# Fitting a minibinder to an exposed hydrophobic patch

An exposed hydrophobic patch poses two problems at once: a binder must shield the greasy side chains from water, and it must accommodate the polar groups around them. This site, on a zinc-ribbon 15 domain-containing protein from Roseobacteraceae, set leucines and valines from a helix, a strand and nearby loops among charged and hydrogen-bonding neighbours. The starting binder was a helical protein of 63 residues.

Every structure and outcome here reflects a computer prediction of the interface rather than an experiment.

Target sequence: MSENKDEQDGHSKDYSKRVPLERGVELSNFLNERAGGQENDTCPVCNDSRNVVLDTEYAIPIGQTEPLIGLGGYAPAYATACVNCGYMRFFSKNMLDKLLADSKKSDDSKVVD

Starting binder: SANFSVEEIIRLVKQYAKERGDEEMLETIERYERESRGMSPEERRRFWRRVAAFAFGSDFLLL

Computed backbone of the complex, before any changes:
Amino acid sequence: MSENKDEQDGHSKDYSKRVPLERGVELSNFLNERAGGQENDTCPVCNDSRNVVLDTEYAIPIGQTEPLIGLGGYAPAYATACVNCGYMRFFSKNMLDKLLADSKKSDDSKVVD
Amino acid sequence: SANFSVEEIIRLVKQYAKERGDEEMLETIERYERESRGMSPEERRRFWRRVAAFAFGSDFLLL
């Protein structure tokens, strides 16, 4: 165990931003449905259809200044990983959040009678 | 994770949420527990494995 007592009062910082549980499950279901079902949501490397939504938001750097990490902007992203081979896919958080909100409007069936 | 029953998964995820003091996560887990009772046994197992894989990440996939 790496913690030797109270010397870890900020040195083992975790800067990752977590995806809430409900969001993660929603994303998993949504991505499967948009592919036409789980069997059609296949990994581009190994063709396995089992993917897991990761619980960390990723930050995709935007800009051209390679040696200046952290000085440019970033695009927030969700990610999935293939259970069989580990290949990761990244999705725009801003776009998926909007698409999820639109999908919930359709599911509420407010035109039913 | 392949060896965990649905009941064990639920217990572990609840314990994890309680240890972190994450009331929102715990409320979600409790709602999922009630809602998932209407699923077939196979659907329920798949659902709770998906929840555990999300909560514990790649470590769950290796367990």
């Amino acid at each position: 165990m790496s913690e030797n007592k109270d010397e870890q009062d900020g040195h083992s910082k975790d800067y990752s931003k977590r995806v809430p549980l409900e969001r993660g499950v929603e994303l998993s279901n949504f991505l499967n449905e948009r592919a036409g079902g789980q069997e059609n949501d296949t990994c581009p490397v190994c063709n396995d259809s089992r993917n897991v939504v990761l619980d960390t938001e990723y930050a995709i750097p935007i800009g051209q200044t390679e040696p200046l990490i952290g000085l440019g902007g970033y695009a927030p992203a969700y990610a999935t990983a293939c259970v069989n081979c580990g290949y990761m896919r990244f999705f725009s958080k801003n776009m998926l959040d909007k698409l999820l909100a639109d999908s919930k409007k359709s599911d509420d069936s407010k035109v039913v009678d | 994770s392949a060896n965990f029953s649905v009941e064990e998964i639920i217990r572990l995820v609840k314990q994890y949420a309680k240890e972190r003091g994450d009331e929102e996560m715990l409320e979600t887990i409790e709602r999922y527990e009630r809602e998932s009772r209407g699923m077939s046994p196979e659907e329920r197992r798949r659902f709770w494995r998906r929840v555990a894989a999300f909560a514990f990440g790649s470590d769950f996939l290796l367990l």

A script chose the substitutions and made each mutant from the best design so far, called the parent. Substitutions always refer to the binder.

1. The first mutant was N3D/M25L/D59L. M25, on the binder's second helix, rested against target L21, while N3 and D59 had no steady partner. Predicted affinity was much lower, and the mutant could not be placed on the target with confidence. Branched leucine may have fitted beside L21 less easily than flexible methionine, but the other two substitutions altered charge and could also have been responsible.

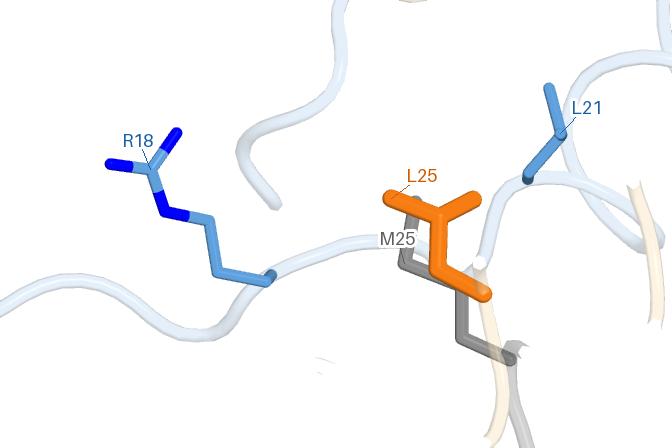
M25L is shown with the old side chain in gray, the new one in orange, and target R18 and L21 in blue. Throughout, dashed lines are the polar contacts of just the one model drawn; the discussion ignores those that don't recur across predictions.

2. In R31N/Y32W/F47W, the old R31 had formed a salt bridge with target E22, Y32 had covered target L21 and V25, and F47 had grazed that same valine. By the score this mutant was far inferior. No reliable binding mode emerged. Asparagine cannot supply arginine's charge, and two tryptophans may have been too bulky, though these effects could not be separated.

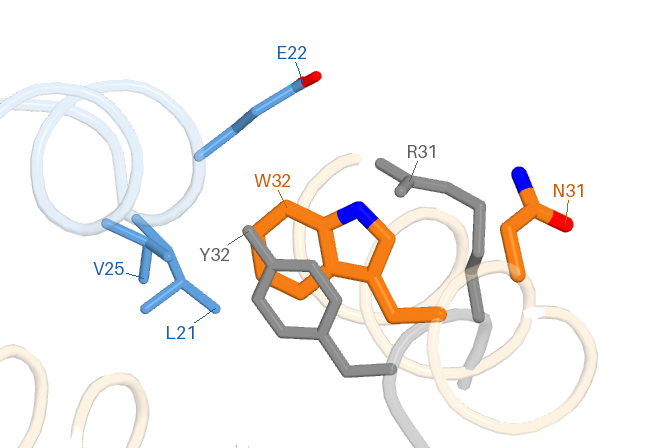
Y32W and R31N appear beside target L21, E22 and V25.

3. Next came I29V/F54L. I29 touched target L21, and F54, on the third helix, nestled among target V19, P20, L21, G24, V53, L54 and D55. Predicted affinity fell steeply, leaving the binder's position uncertain. Both replacements were hydrophobic but smaller, which suggested that greasiness was not enough without the shape to fill the space.

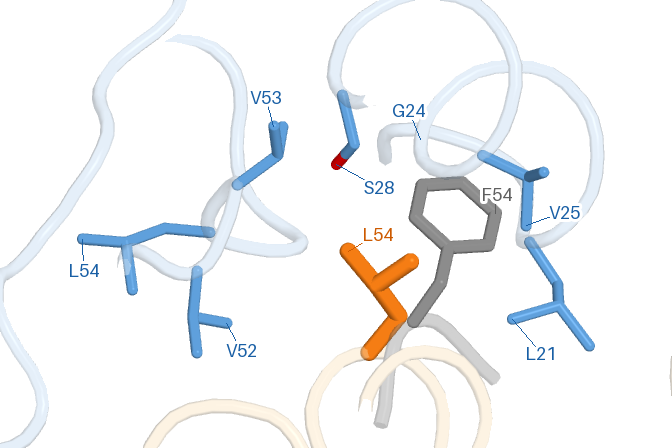
F54L is drawn among target L21, G24, V25, S28, V52, V53 and L54.

4. D22Y/T28N changed a loop aspartate that paired with target R18 and a second-helix threonine that lay against target L21 and E22. The result was far inferior to the parent by the score. Without a trustworthy complex, the contacts could not explain why, although asparagine is plausibly a poorer neighbour for leucine than threonine, which offers a methyl group.

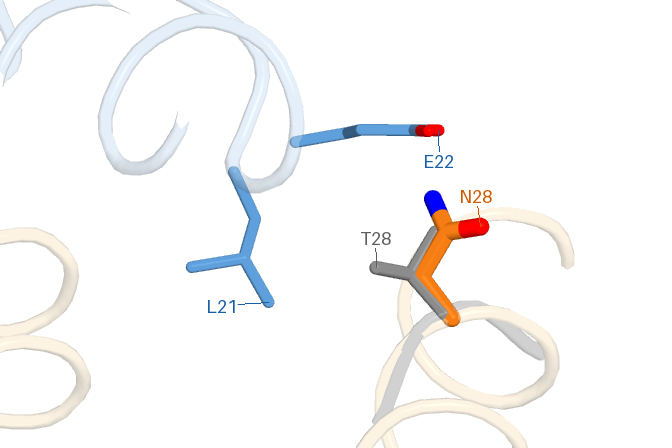
T28N is shown near target L21 and E22, with the mutant laid onto the parent's pose.

5. D22W/R50Y replaced the same aspartate along with binder R50, which hydrogen-bonded to S28, N29 and N32 on the target helix. Predicted affinity was lower, and the new contacts could not be assigned reliably. Tyrosine has a single hydroxyl where arginine spreads several donors at the end of a flexible chain, so it probably could not serve that polar cluster as well.

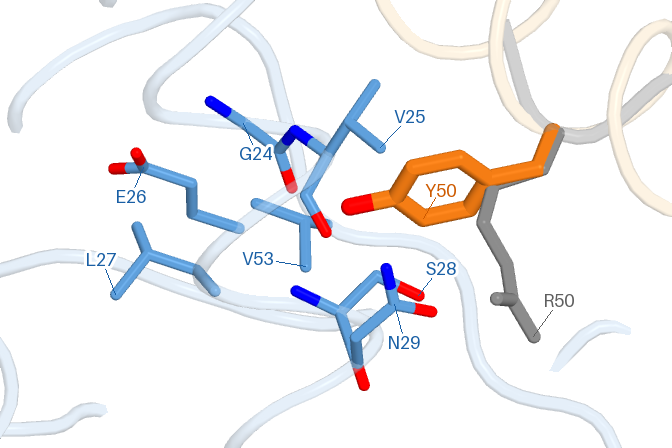
R50Y, laid onto the parent's pose, faces the target stretch from G24 to N29 and target V53.

6. F54R/L61I altered the phenylalanine lying between the target's helix and strand, plus a fourth-helix leucine that contacted target V52 and V83. The score put this mutant far below the parent, and it found no convincing orientation. Burying a charge in the largely nonpolar space around F54 was a likely cost, with the isoleucine's share unknown.

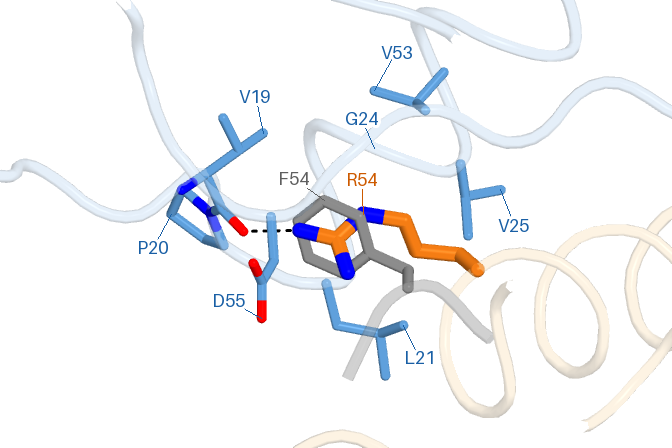
F54R is surrounded by target V19, P20, L21, G24, V25, V53 and D55.

7. With T28V/F54S, both substitutions fell on residues that had leaned on target L21, one from the second helix and one from the third. This mutant had lower predicted affinity and no well-defined interface. Valine roughly preserved threonine's shape, so the stronger suspect was serine, which would leave most of the ring's space empty.

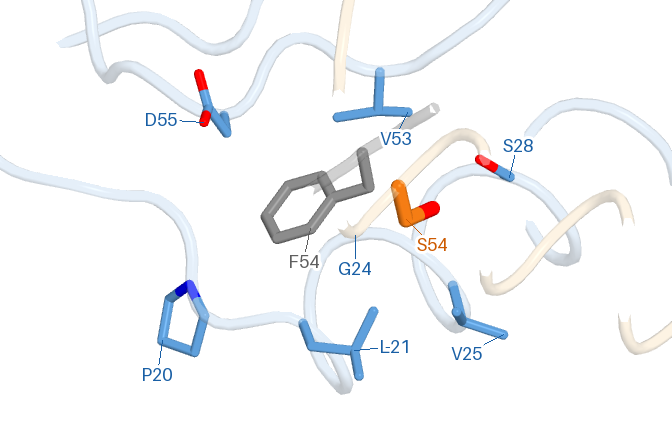
F54S is shown with target P20, L21, G24, V25, S28, V53 and D55.

8. F4L/S58A involved two residues without steady target contacts, one in the N-terminal loop and one in the fourth helix. Predicted affinity was higher, and this mutant became the parent. L4 still had no regular partner, A58 brushed target V83, and binder D22 lost its salt bridge to target R18. These contacts hardly explained the gain. Alanine favors helices and may have steadied the fourth one, while the salt bridge appeared dispensable.

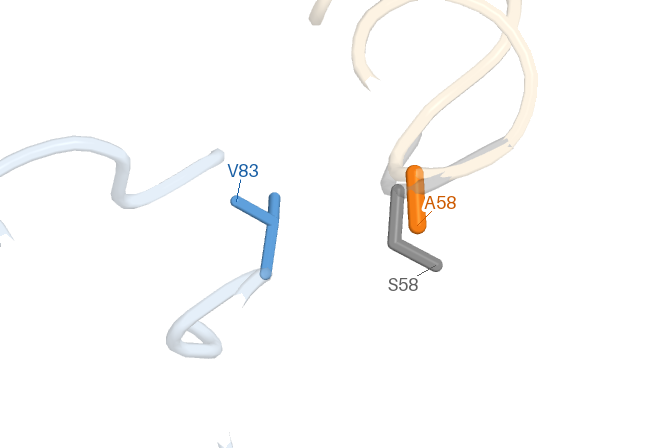
S58A sits near target V83, with the old binder laid onto the new pose.

9. The new parent received Y32D/R46N/F54G. Its Y32 lay against target L21 and E22, R46 had no lasting contact, and F54 still occupied the space between target L21 and V53. A large drop in predicted affinity followed, with no dependable placement of the binder. Removing two aromatic rings probably uncovered L21. Glycine could also have loosened the third helix, and aspartate could have repelled target E22.

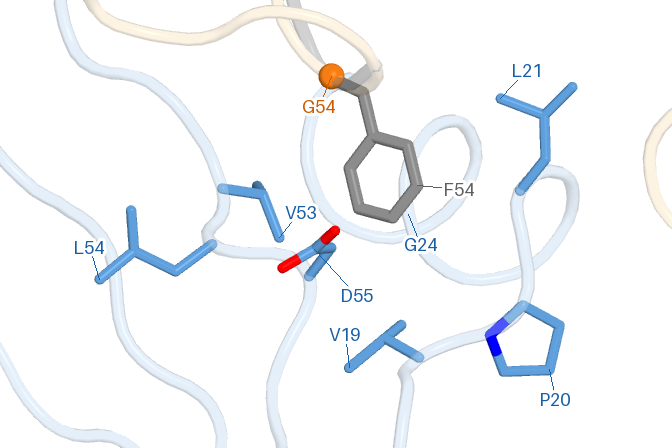
F54G is overlaid on the parent's pose among target V19, P20, L21, G24, V53, L54 and D55.

10. E24D/F54M shortened a glutamate that only skimmed target P20 and put a flexible chain in place of the ring beside target G24 and V53. It proved far inferior by the score, and its binding geometry was unresolved. Methionine approaches phenylalanine in size but lacks its flat, rigid face, which may have mattered here. Aspartate's weaker preference for helices could have added to the loss.

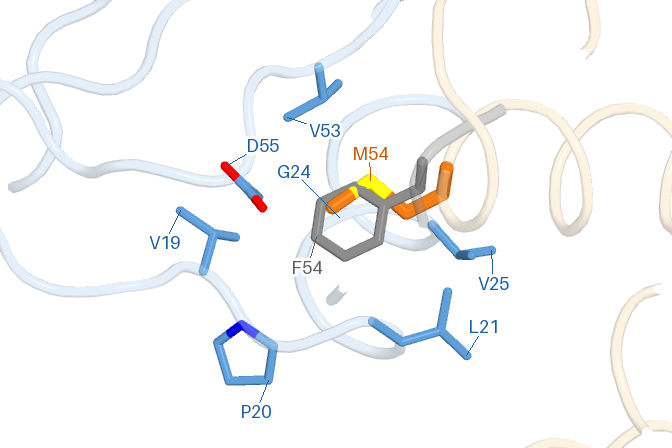
F54M appears with target V19, P20, L21, G24, V25, V53 and D55.

11. R31N/A53L/F54Y changed the arginine paired with target E22, an alanine in faint contact with target V52, and the phenylalanine next to target L21. Predicted affinity came out much lower. The prediction did not settle on a bound arrangement, so several causes remained possible: the missing salt bridge, crowding by leucine, or the cost of burying tyrosine's hydroxyl.

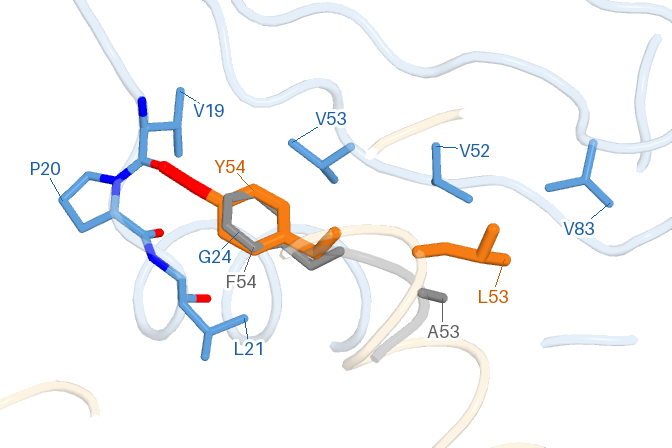
F54Y and A53L are drawn with target V19, P20, L21, G24, V52, V53 and V83.

12. A53F/F54T in effect moved the ring one position along the helix, from its broad contact around target L21 and V53 to a spot that just reached target V52. The mutant was far inferior by the score. F53 made only glancing contact with V52, while T54 met target L21, G24 and V25 but no longer covered V19, P20, V53 or D55. Binder Y32 also came off L21, and binder R50 lost a hydrogen bond to target S28 and its packing against N29. A ring next door apparently could not stand in for F54.

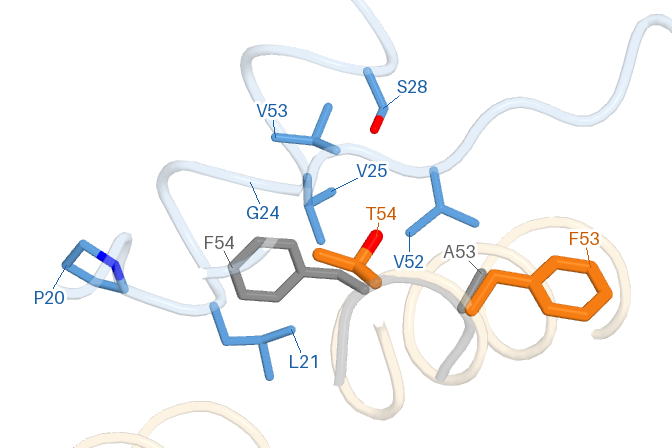
F54T and A53F are shown against target P20, L21, G24, V25, S28, V52 and V53.

13. In M25Q/A53S/A55V, the old methionine had rested on target L21, A53 had grazed target V52, and A55 had lacked a steady contact. Predicted affinity rose, and all three substitutions were carried forward. Q25 kept the contact with L21, S53 still grazed V52, and V55 now just reached L21, although binder L61 slipped away from V52. Glutamine, long and unbranched like methionine, may have suited the patch's edge while valine added a little cover, but no substitution was tested alone.

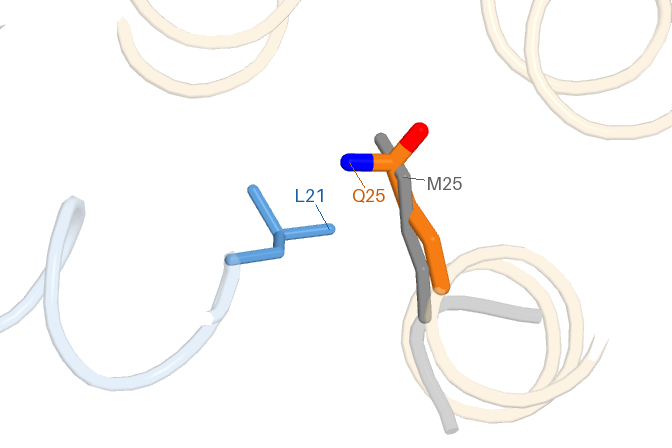
M25Q is shown next to target L21.

14. I29V/F54Y/L61A acted on I29 and F54, both against target L21, and on L61, against target V83. By the score it fell far short of its parent. Y54 hydrogen-bonded to the backbone of target V19 but lost close packing with V19 and P20. V29 scarcely reached L21, whereas A61 kept contact with V83. Binder D22 regained its salt bridge to target R18, and binder R50 lost a hydrogen bond to target S28. The new polar contacts seemingly did not repay the looser fit.

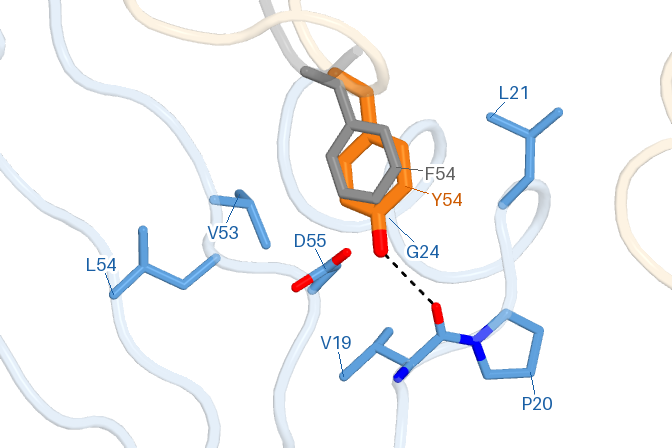
F54Y lies among target V19, P20, L21, G24, V53, L54 and D55.

15. Y32W/R50A/V55L enlarged two neighbours of target L21, one in close contact and one marginal, and trimmed the arginine bonded to target S28, N29 and N32. Predicted affinity was far lower. W32 spread over target L21, E22 and V25, and L55 pressed on L21, but binder T28 and V51 lost hold of that leucine, V51 shifting to target V25. Binder L61 regained target V52. A50 only brushed S28 and N29, so the added bulk probably just rearranged the packing while a useful hydrogen-bond network disappeared.

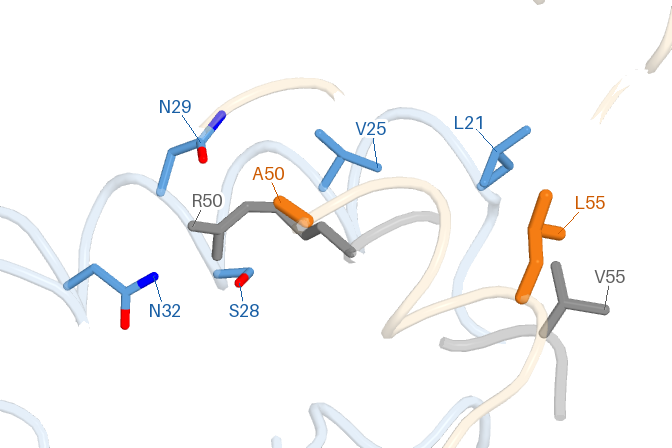
R50A and V55L appear with target L21, V25, S28, N29 and N32.

16. L61Y/L62N changed adjacent leucines in the fourth helix, of which L61 contacted target V83 and L62 had no steady partner. This mutant was far superior by the score and became the parent. Y61 kept V83 and also lay against the target's own R50, a loop residue. N62 made no lasting contact, and the binder's R50 gave up its hydrogen bond to target N29. An aromatic ring can pack well along arginine, which may explain the gain, though removing a possibly exposed leucine at position 62 could also have helped.

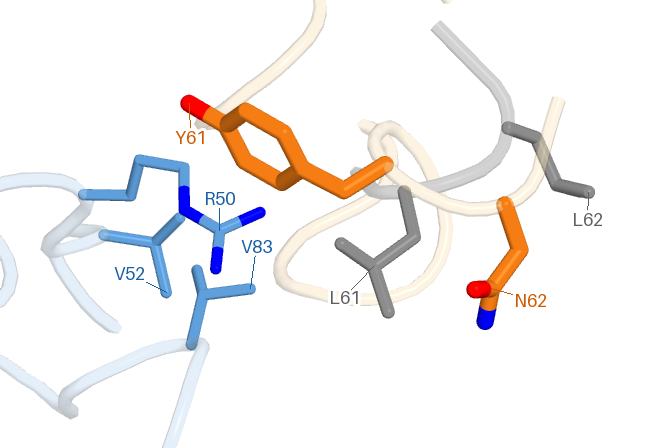
L61Y and L62N are drawn beside target R50, V52 and V83.

17. R31I/F54Y/G57A replaced the salt-bridge partner of target E22, the ring between target L21 and V53, and a loop glycine that skimmed target V52. Predicted affinity dropped sharply. I31 had no steady contact, and A57 lightly touched target L54. Y54 retained the ring's packing and hydrogen-bonded to the backbone of target V19 and P20. Binder D22 paired with target R18 again, while binder R50 traded a hydrogen bond to target S28 for one to N29 and lost packing there. The missing E22 salt bridge was a plausible cost, as was stripping water from the new hydroxyl.

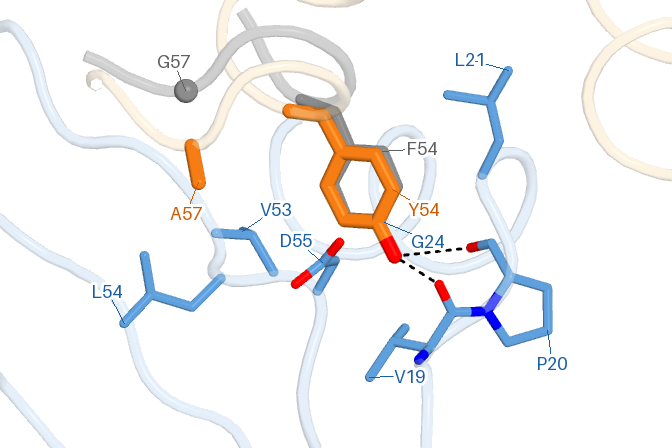
F54Y and G57A are shown with target V19, P20, L21, G24, V53, L54 and D55.

The best design overall was mutant 16, which carried F4L/M25Q/A53S/A55V/S58A/L61Y/L62N. Its interface was modelled with confidence, and its predicted affinity was much higher than that of the starting binder.

Final binder: SANLSVEEIIRLVKQYAKERGDEEQLETIERYERESRGMSPEERRRFWRRVASFVFGADFYNL

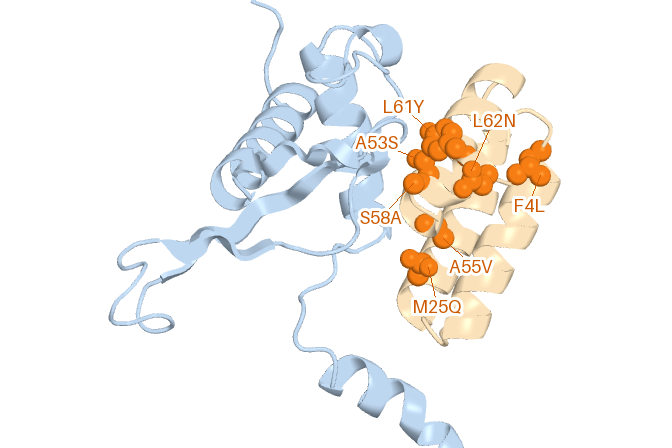
The final complex shows the target in pale blue and the binder in pale orange, with side chains that differ from the start as orange spheres.

The predictions favored a binder that enclosed target L21, using Q25, T28, I29 and Y32 from the second helix and V51 and F54 from the third. These positions offered nonpolar surface, even where the side chain also had a polar group. At position 54 the preference was for phenylalanine, whose flat ring reached from target V19 and P20 across to V53 and D55. Every mutant that replaced it was inferior by the score, including those with tyrosine, although each also carried other substitutions.

Around that core, the predictions favored long, charged side chains: binder R31 to pair with target E22, and binder R50 to hydrogen-bond with target S28 and N32. Beside target R50 and V83, they favored tyrosine at binder position 61, introduced together with a polar residue at 62. The changes to avoid, on this computed evidence, were shrinking or charging position 54, trimming I29, and giving up either arginine. Extra hydrogen bonds from position 54 and a restored D22 salt bridge did not rescue the mutants that gained them.